Designing a minibinder against Internalin

The target is Internalin from Bacteroidota: MTKFSKSREKYLLEKYFNTKNKKNIPAYLSQFGCRDCDTTDEDLFFLTQYITEVNHLALGGTFVTEHGLQYLKKLNNVEYLDLRSMRLNDDNLDCILHFKNLEYLYIKFTDVTVNGISKILQSFSGLQTLIAEIPENESNFIELWQQQYPKVELIISLR

Starting binder: LPENFDPKKTLRYDDKEYIVYGVQIDPDDPDLFEIYVVRKDTGEIKKGIAYREDVVYTAVMILQQ

All structures and binding outcomes here are computational estimates, and none has been measured.

The first variant changes L to R at position 11, and its predicted binding outlook is likely neutral. In the binder's first strand, L11 rests against target Y80, whereas arginine only grazes target E153. The binder shifts, losing salt bridges from K9 and R12 while its K16 gains others with target E53 and E79. These changes may offset one another. The starting design remains the current lead.

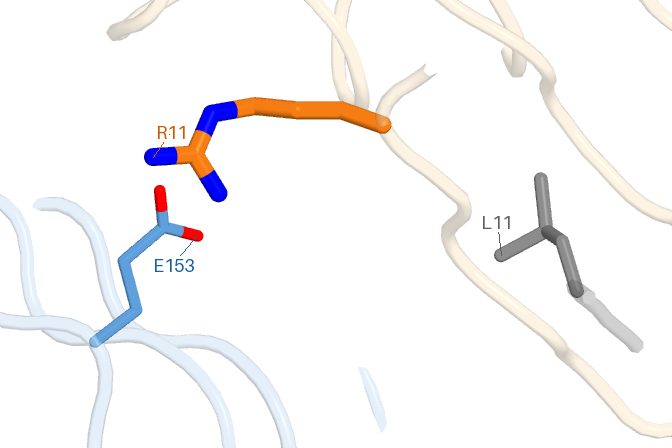
L to R at position 11 near target E153, with the old binder overlaid on the new pose, the old side chain gray, the new one orange and target residues blue. Dashes in these pictures mark polar contacts in a single prediction; some don't hold up in repeat predictions, and the text doesn't count them.

The predicted effect of Y to F at position 57 on binding is detrimental. Y57, in the binder's helix, lies against target R35 and A58 and hydrogen-bonds to the R35 backbone. Phenylalanine lacks the hydroxyl for that bond, which may be why this variant cannot be placed reliably. It is dropped.

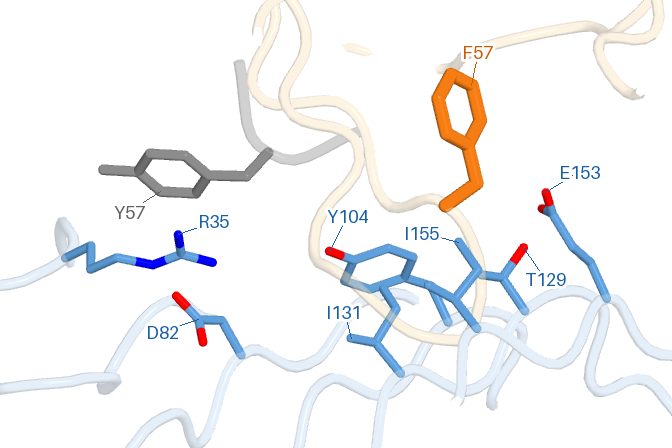
Y to F at position 57, overlaid on the earlier pose, with target residues including R35, D82 and Y104.

Versus the current lead, the variant with V to I at position 56 is predicted to be the stronger binder. Both side chains reach from the helix to target Y80 and Y104, so isoleucine's extra carbon probably fills the space against these rings more fully. The substitution is kept.

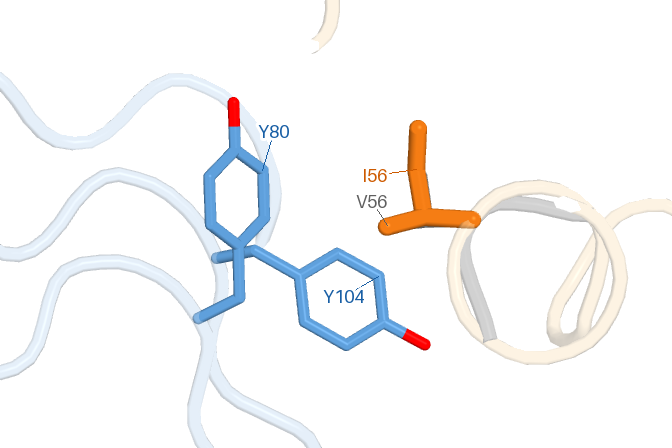
V to I at position 56, with target Y80 and Y104.

When D to L at position 54 is modeled, the complex is greatly destabilized. D54, in the loop before the binder's helix, forms a salt bridge with target R35. Leucine cannot pair with that charge, a likely reason that no dependable binding arrangement emerges. D54 stays.

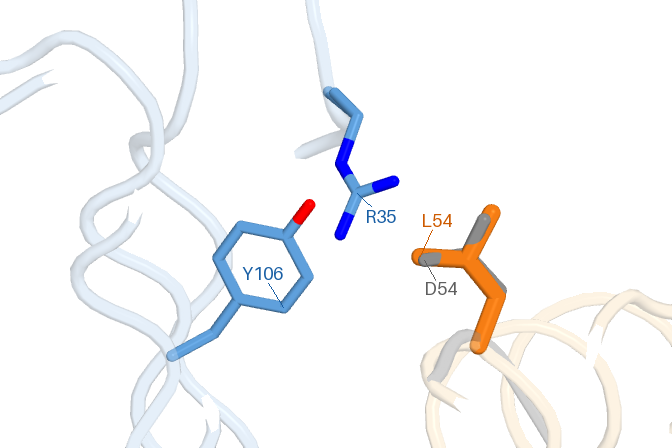
D to L at position 54, overlaid on the earlier pose, with target R35 and Y106.

According to the prediction, the variant with M to F at position 61 binds far worse than the current lead. M61 in the helix leans on target Q31. A rigid ring may not fit where flexible methionine does, although the variant's placement is too uncertain to confirm this. It is discarded.

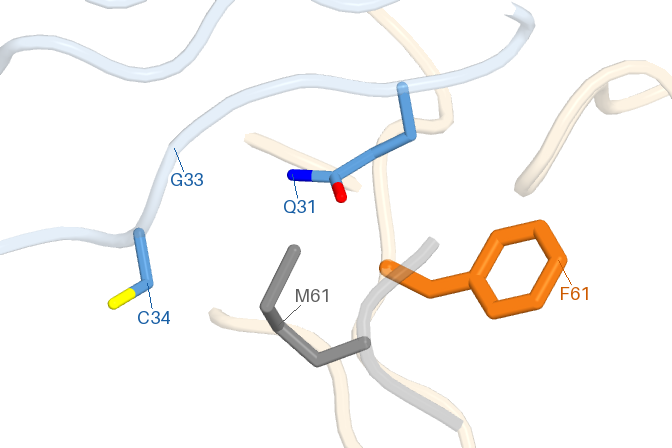
M to F at position 61, overlaid on the earlier pose, with target Q31, G33 and C34.

Given I to A at position 56, binding is expected to diminish. Alanine still touches target Y104 but no longer reaches Y80, supporting the idea that this site rewards nonpolar bulk. A new salt bridge from binder R52 to target E153 apparently does not compensate, and I56 stays.

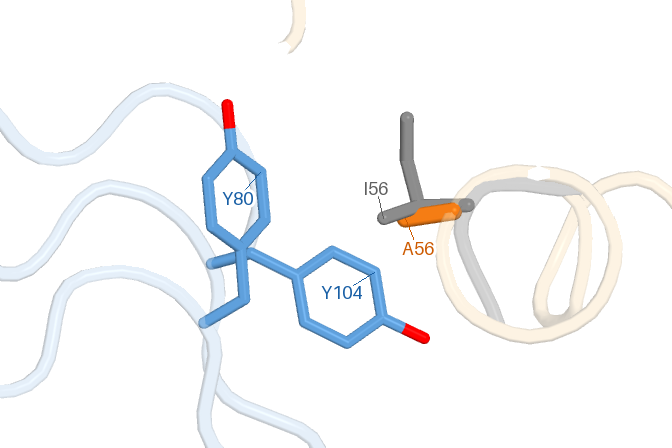
I to A at position 56, with target Y80 and Y104.

For E to A at position 53, the computed binding outlook is strongly negative. The binder's loop residue E53 pairs with target K108, hydrogen-bonds to Y106, lies against Y106 and I131, and makes a backbone hydrogen bond with Y104. Alanine yields no trustworthy complex, probably because it lacks both the charge and the reach. Glutamate is retained.

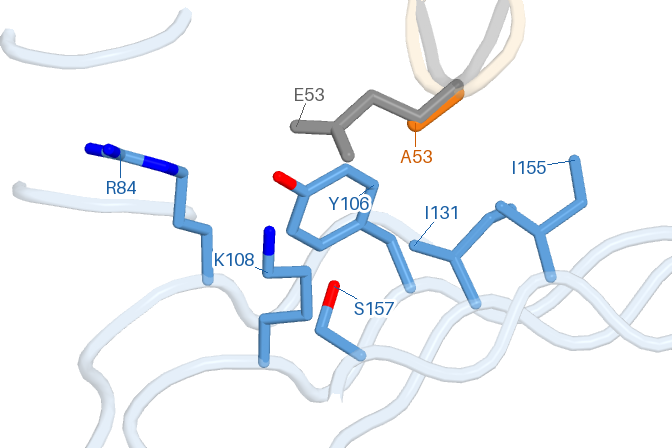
E to A at position 53, with target residues including Y106, K108 and I131.

The modeled effect of M to N at position 61 is unfavorable. The shorter, polar asparagine loses methionine's contact with target Q31 and finds no lasting replacement. The hydrogen bond from binder Q64 to Q31 is among the other losses, suggesting that methionine helps seat this end of the helix. The current lead stands.

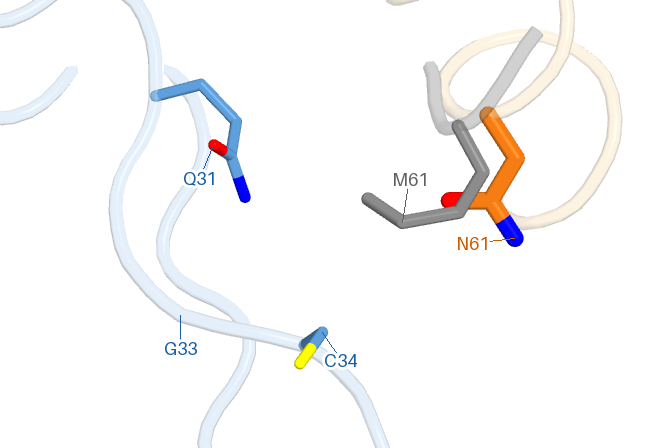
M to N at position 61, with target Q31, G33 and C34.

Compared with the current lead, the variant with L to M at position 11 is computed to bind more strongly. Methionine keeps the contact with target Y80 and also reaches H56. A flexible, uncharged chain seems to suit these rings, whereas arginine gave up the Y80 contact. M11 is carried forward.

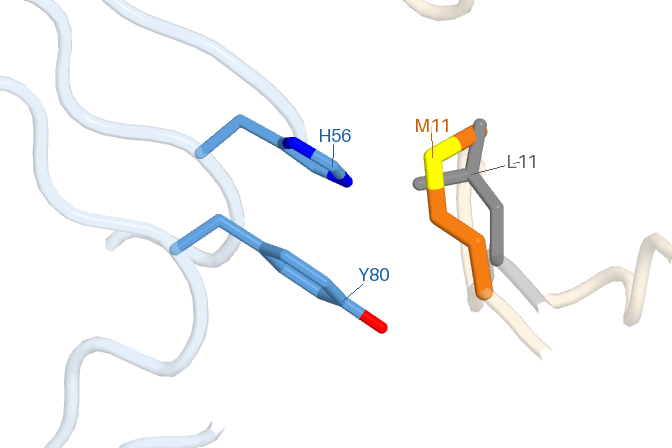
L to M at position 11, with target H56 and Y80.

When Y to R at position 13, D to L at position 14 and Q to H at position 64 are modeled together, the complex is severely destabilized. In the current lead, strand residue Y13 sits against target Q31 and H56, loop residue D14 skims S30 and N55, and helix residue Q64 hydrogen-bonds to Q31. The variant has no reliable placement, and the loss cannot be assigned to one substitution. None is kept.

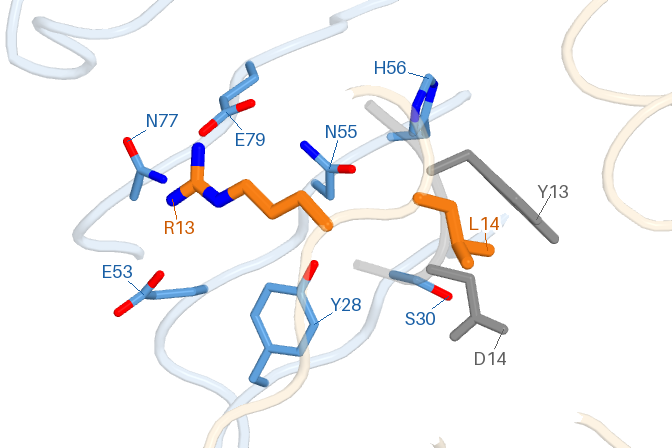
Y to R at position 13 and D to L at position 14, overlaid on the earlier pose, with target residues including S30, N55 and H56.

According to the prediction, the variant with D to G at position 15 binds about as well as the current lead. This loop aspartate only brushes target Y28, so little seems lost when glycine makes no consistent contact. The variant is not adopted.

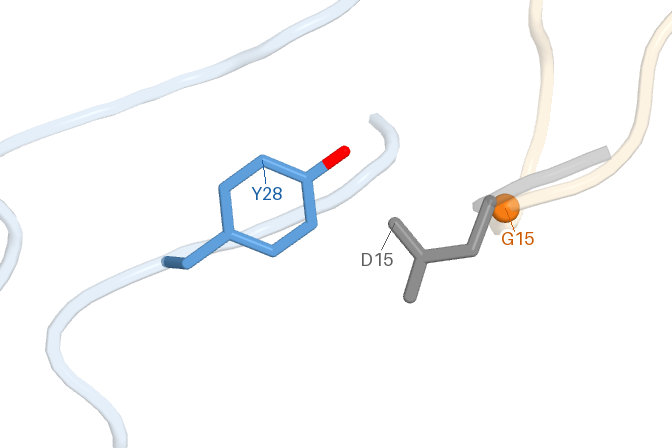
D to G at position 15, with target Y28.

Given D to G at position 15, V to I at position 20 and Q to R at position 64, binding is expected to improve. R64 preserves glutamine's hydrogen bond and packing with target Q31, and its longer side chain also hydrogen-bonds to the target's G33 backbone. G15 has no steady target contact, nor does either residue at position 20 in the second strand. Arginine is thus a plausible contributor, but it is not tested alone. All three substitutions enter the current lead.

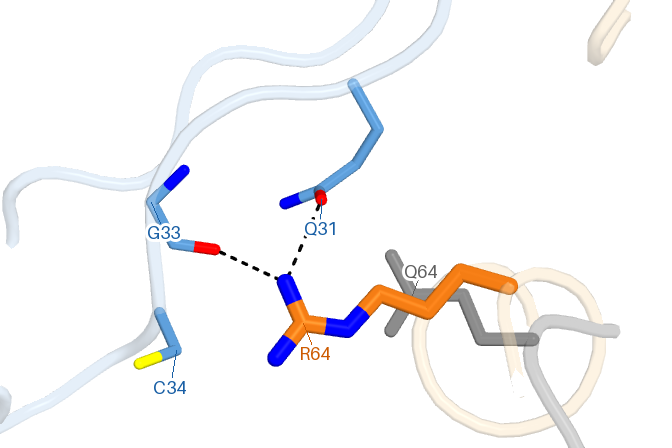
Q to R at position 64, with target Q31, G33 and C34.

For K to S at position 8, R to K at position 12 and Y to F at position 57, the predicted outlook is strongly negative. Loop position 8 has no lasting target contact either way, and K12 preserves arginine's interactions. F57 still touches target R35 but loses the bond to its backbone and the contact with A58. This echoes the earlier F57 result, though the other substitutions may share in the larger loss. The variant is dropped.

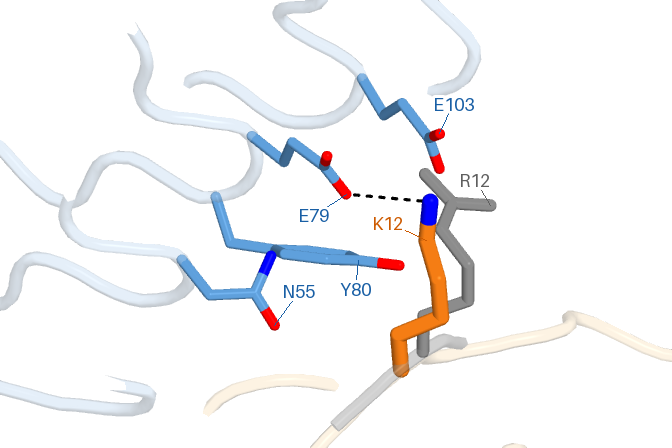
R to K at position 12, with target N55, E79, Y80 and E103.

The computed effect of R to S at position 12 is detrimental. This strand position keeps its backbone hydrogen bonds with target H56 and Y80, but salt bridges to target E79 and E103 give way to a hydrogen bond with E79. The acidic patch probably prefers a positive charge, and R12 stays.

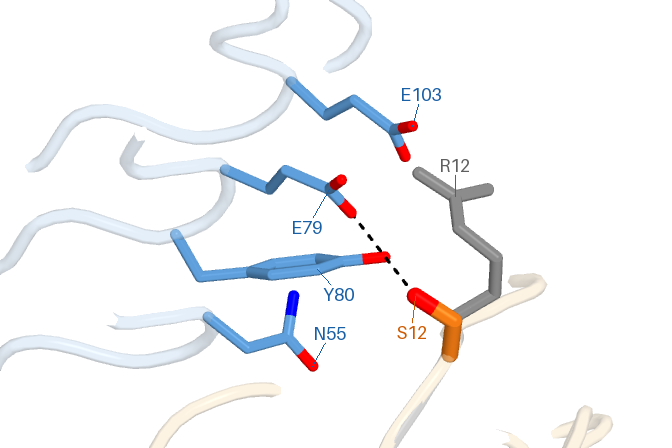
R to S at position 12, with target N55, E79, Y80 and E103.

Versus the current lead, the variant with Y to H at position 13, D to E at position 14 and I to P at position 56 is predicted to be the weaker binder. Positions 13 and 14 exchange packing against target S30 for hydrogen bonds with it. P56 loses contact with target Y80, and binder R12 loses its backbone bond to that residue. Proline may also disturb the helix, but its role is not isolated. The current lead is unchanged.

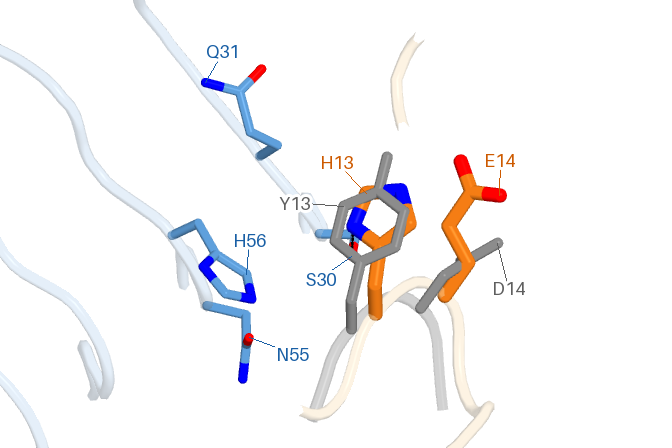
Y to H at position 13 and D to E at position 14, with target S30, Q31, N55 and H56.

When R to K at position 12, E to V at position 53 and V to Y at position 60 are modeled, the complex is greatly destabilized. No credible arrangement emerges, so the cause is uncertain. Valine at 53 cannot form the salt bridge to target K108, and tyrosine may crowd target H56, where the helix's V60 rests. These substitutions are discarded.

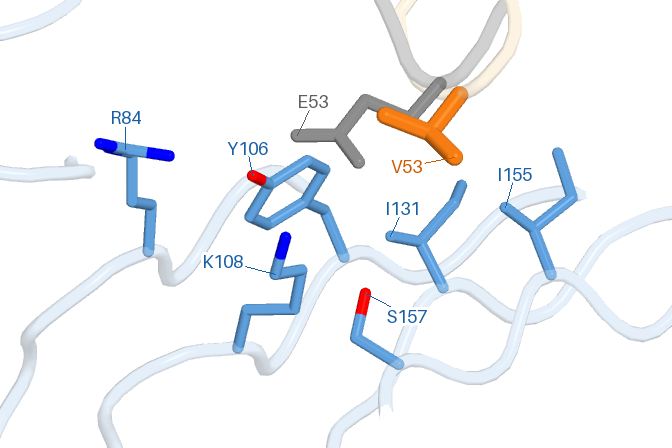
E to V at position 53, overlaid on the earlier pose, with target residues including Y106, K108 and I131.

The best design overall carries M11, G15, I20, I56 and R64. Its interface is modeled with confidence, and it is predicted to bind far better than the starting binder.

Final binder: LPENFDPKKTMRYDGKEYIIYGVQIDPDDPDLFEIYVVRKDTGEIKKGIAYREDVIYTAVMILRQ

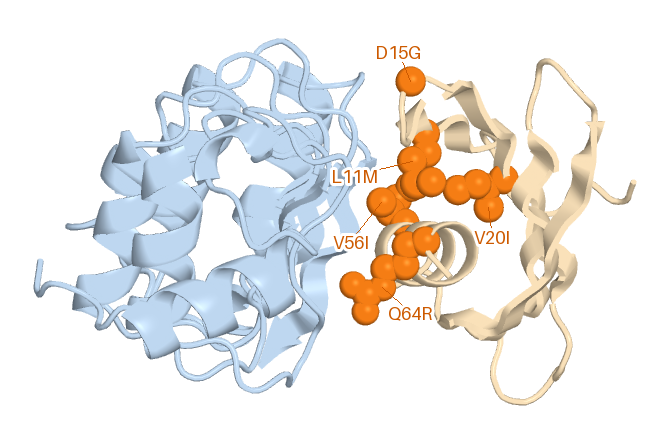
The whole final complex, with the target pale blue, the binder pale orange and side chains that differ from the start as orange spheres.

Against this target, the predictions favor nonpolar packing flanked by complementary charges. Binder M11 and I56, alongside V60, cover the target's H56, Y80 and Y104. A positive side chain at binder position 12 meets target E79 and E103, while acidic ones at 53 and 54 meet target K108 and R35. Along the helix, the predictions favor tyrosine at 57 for the target's R35 backbone, methionine at 61 beside Q31 and, less certainly, arginine at 64 reaching G33. They disfavor removing the charges at 12, 53 or 54, losing the hydroxyl at 57, shrinking position 56, and placing phenylalanine or asparagine at 61.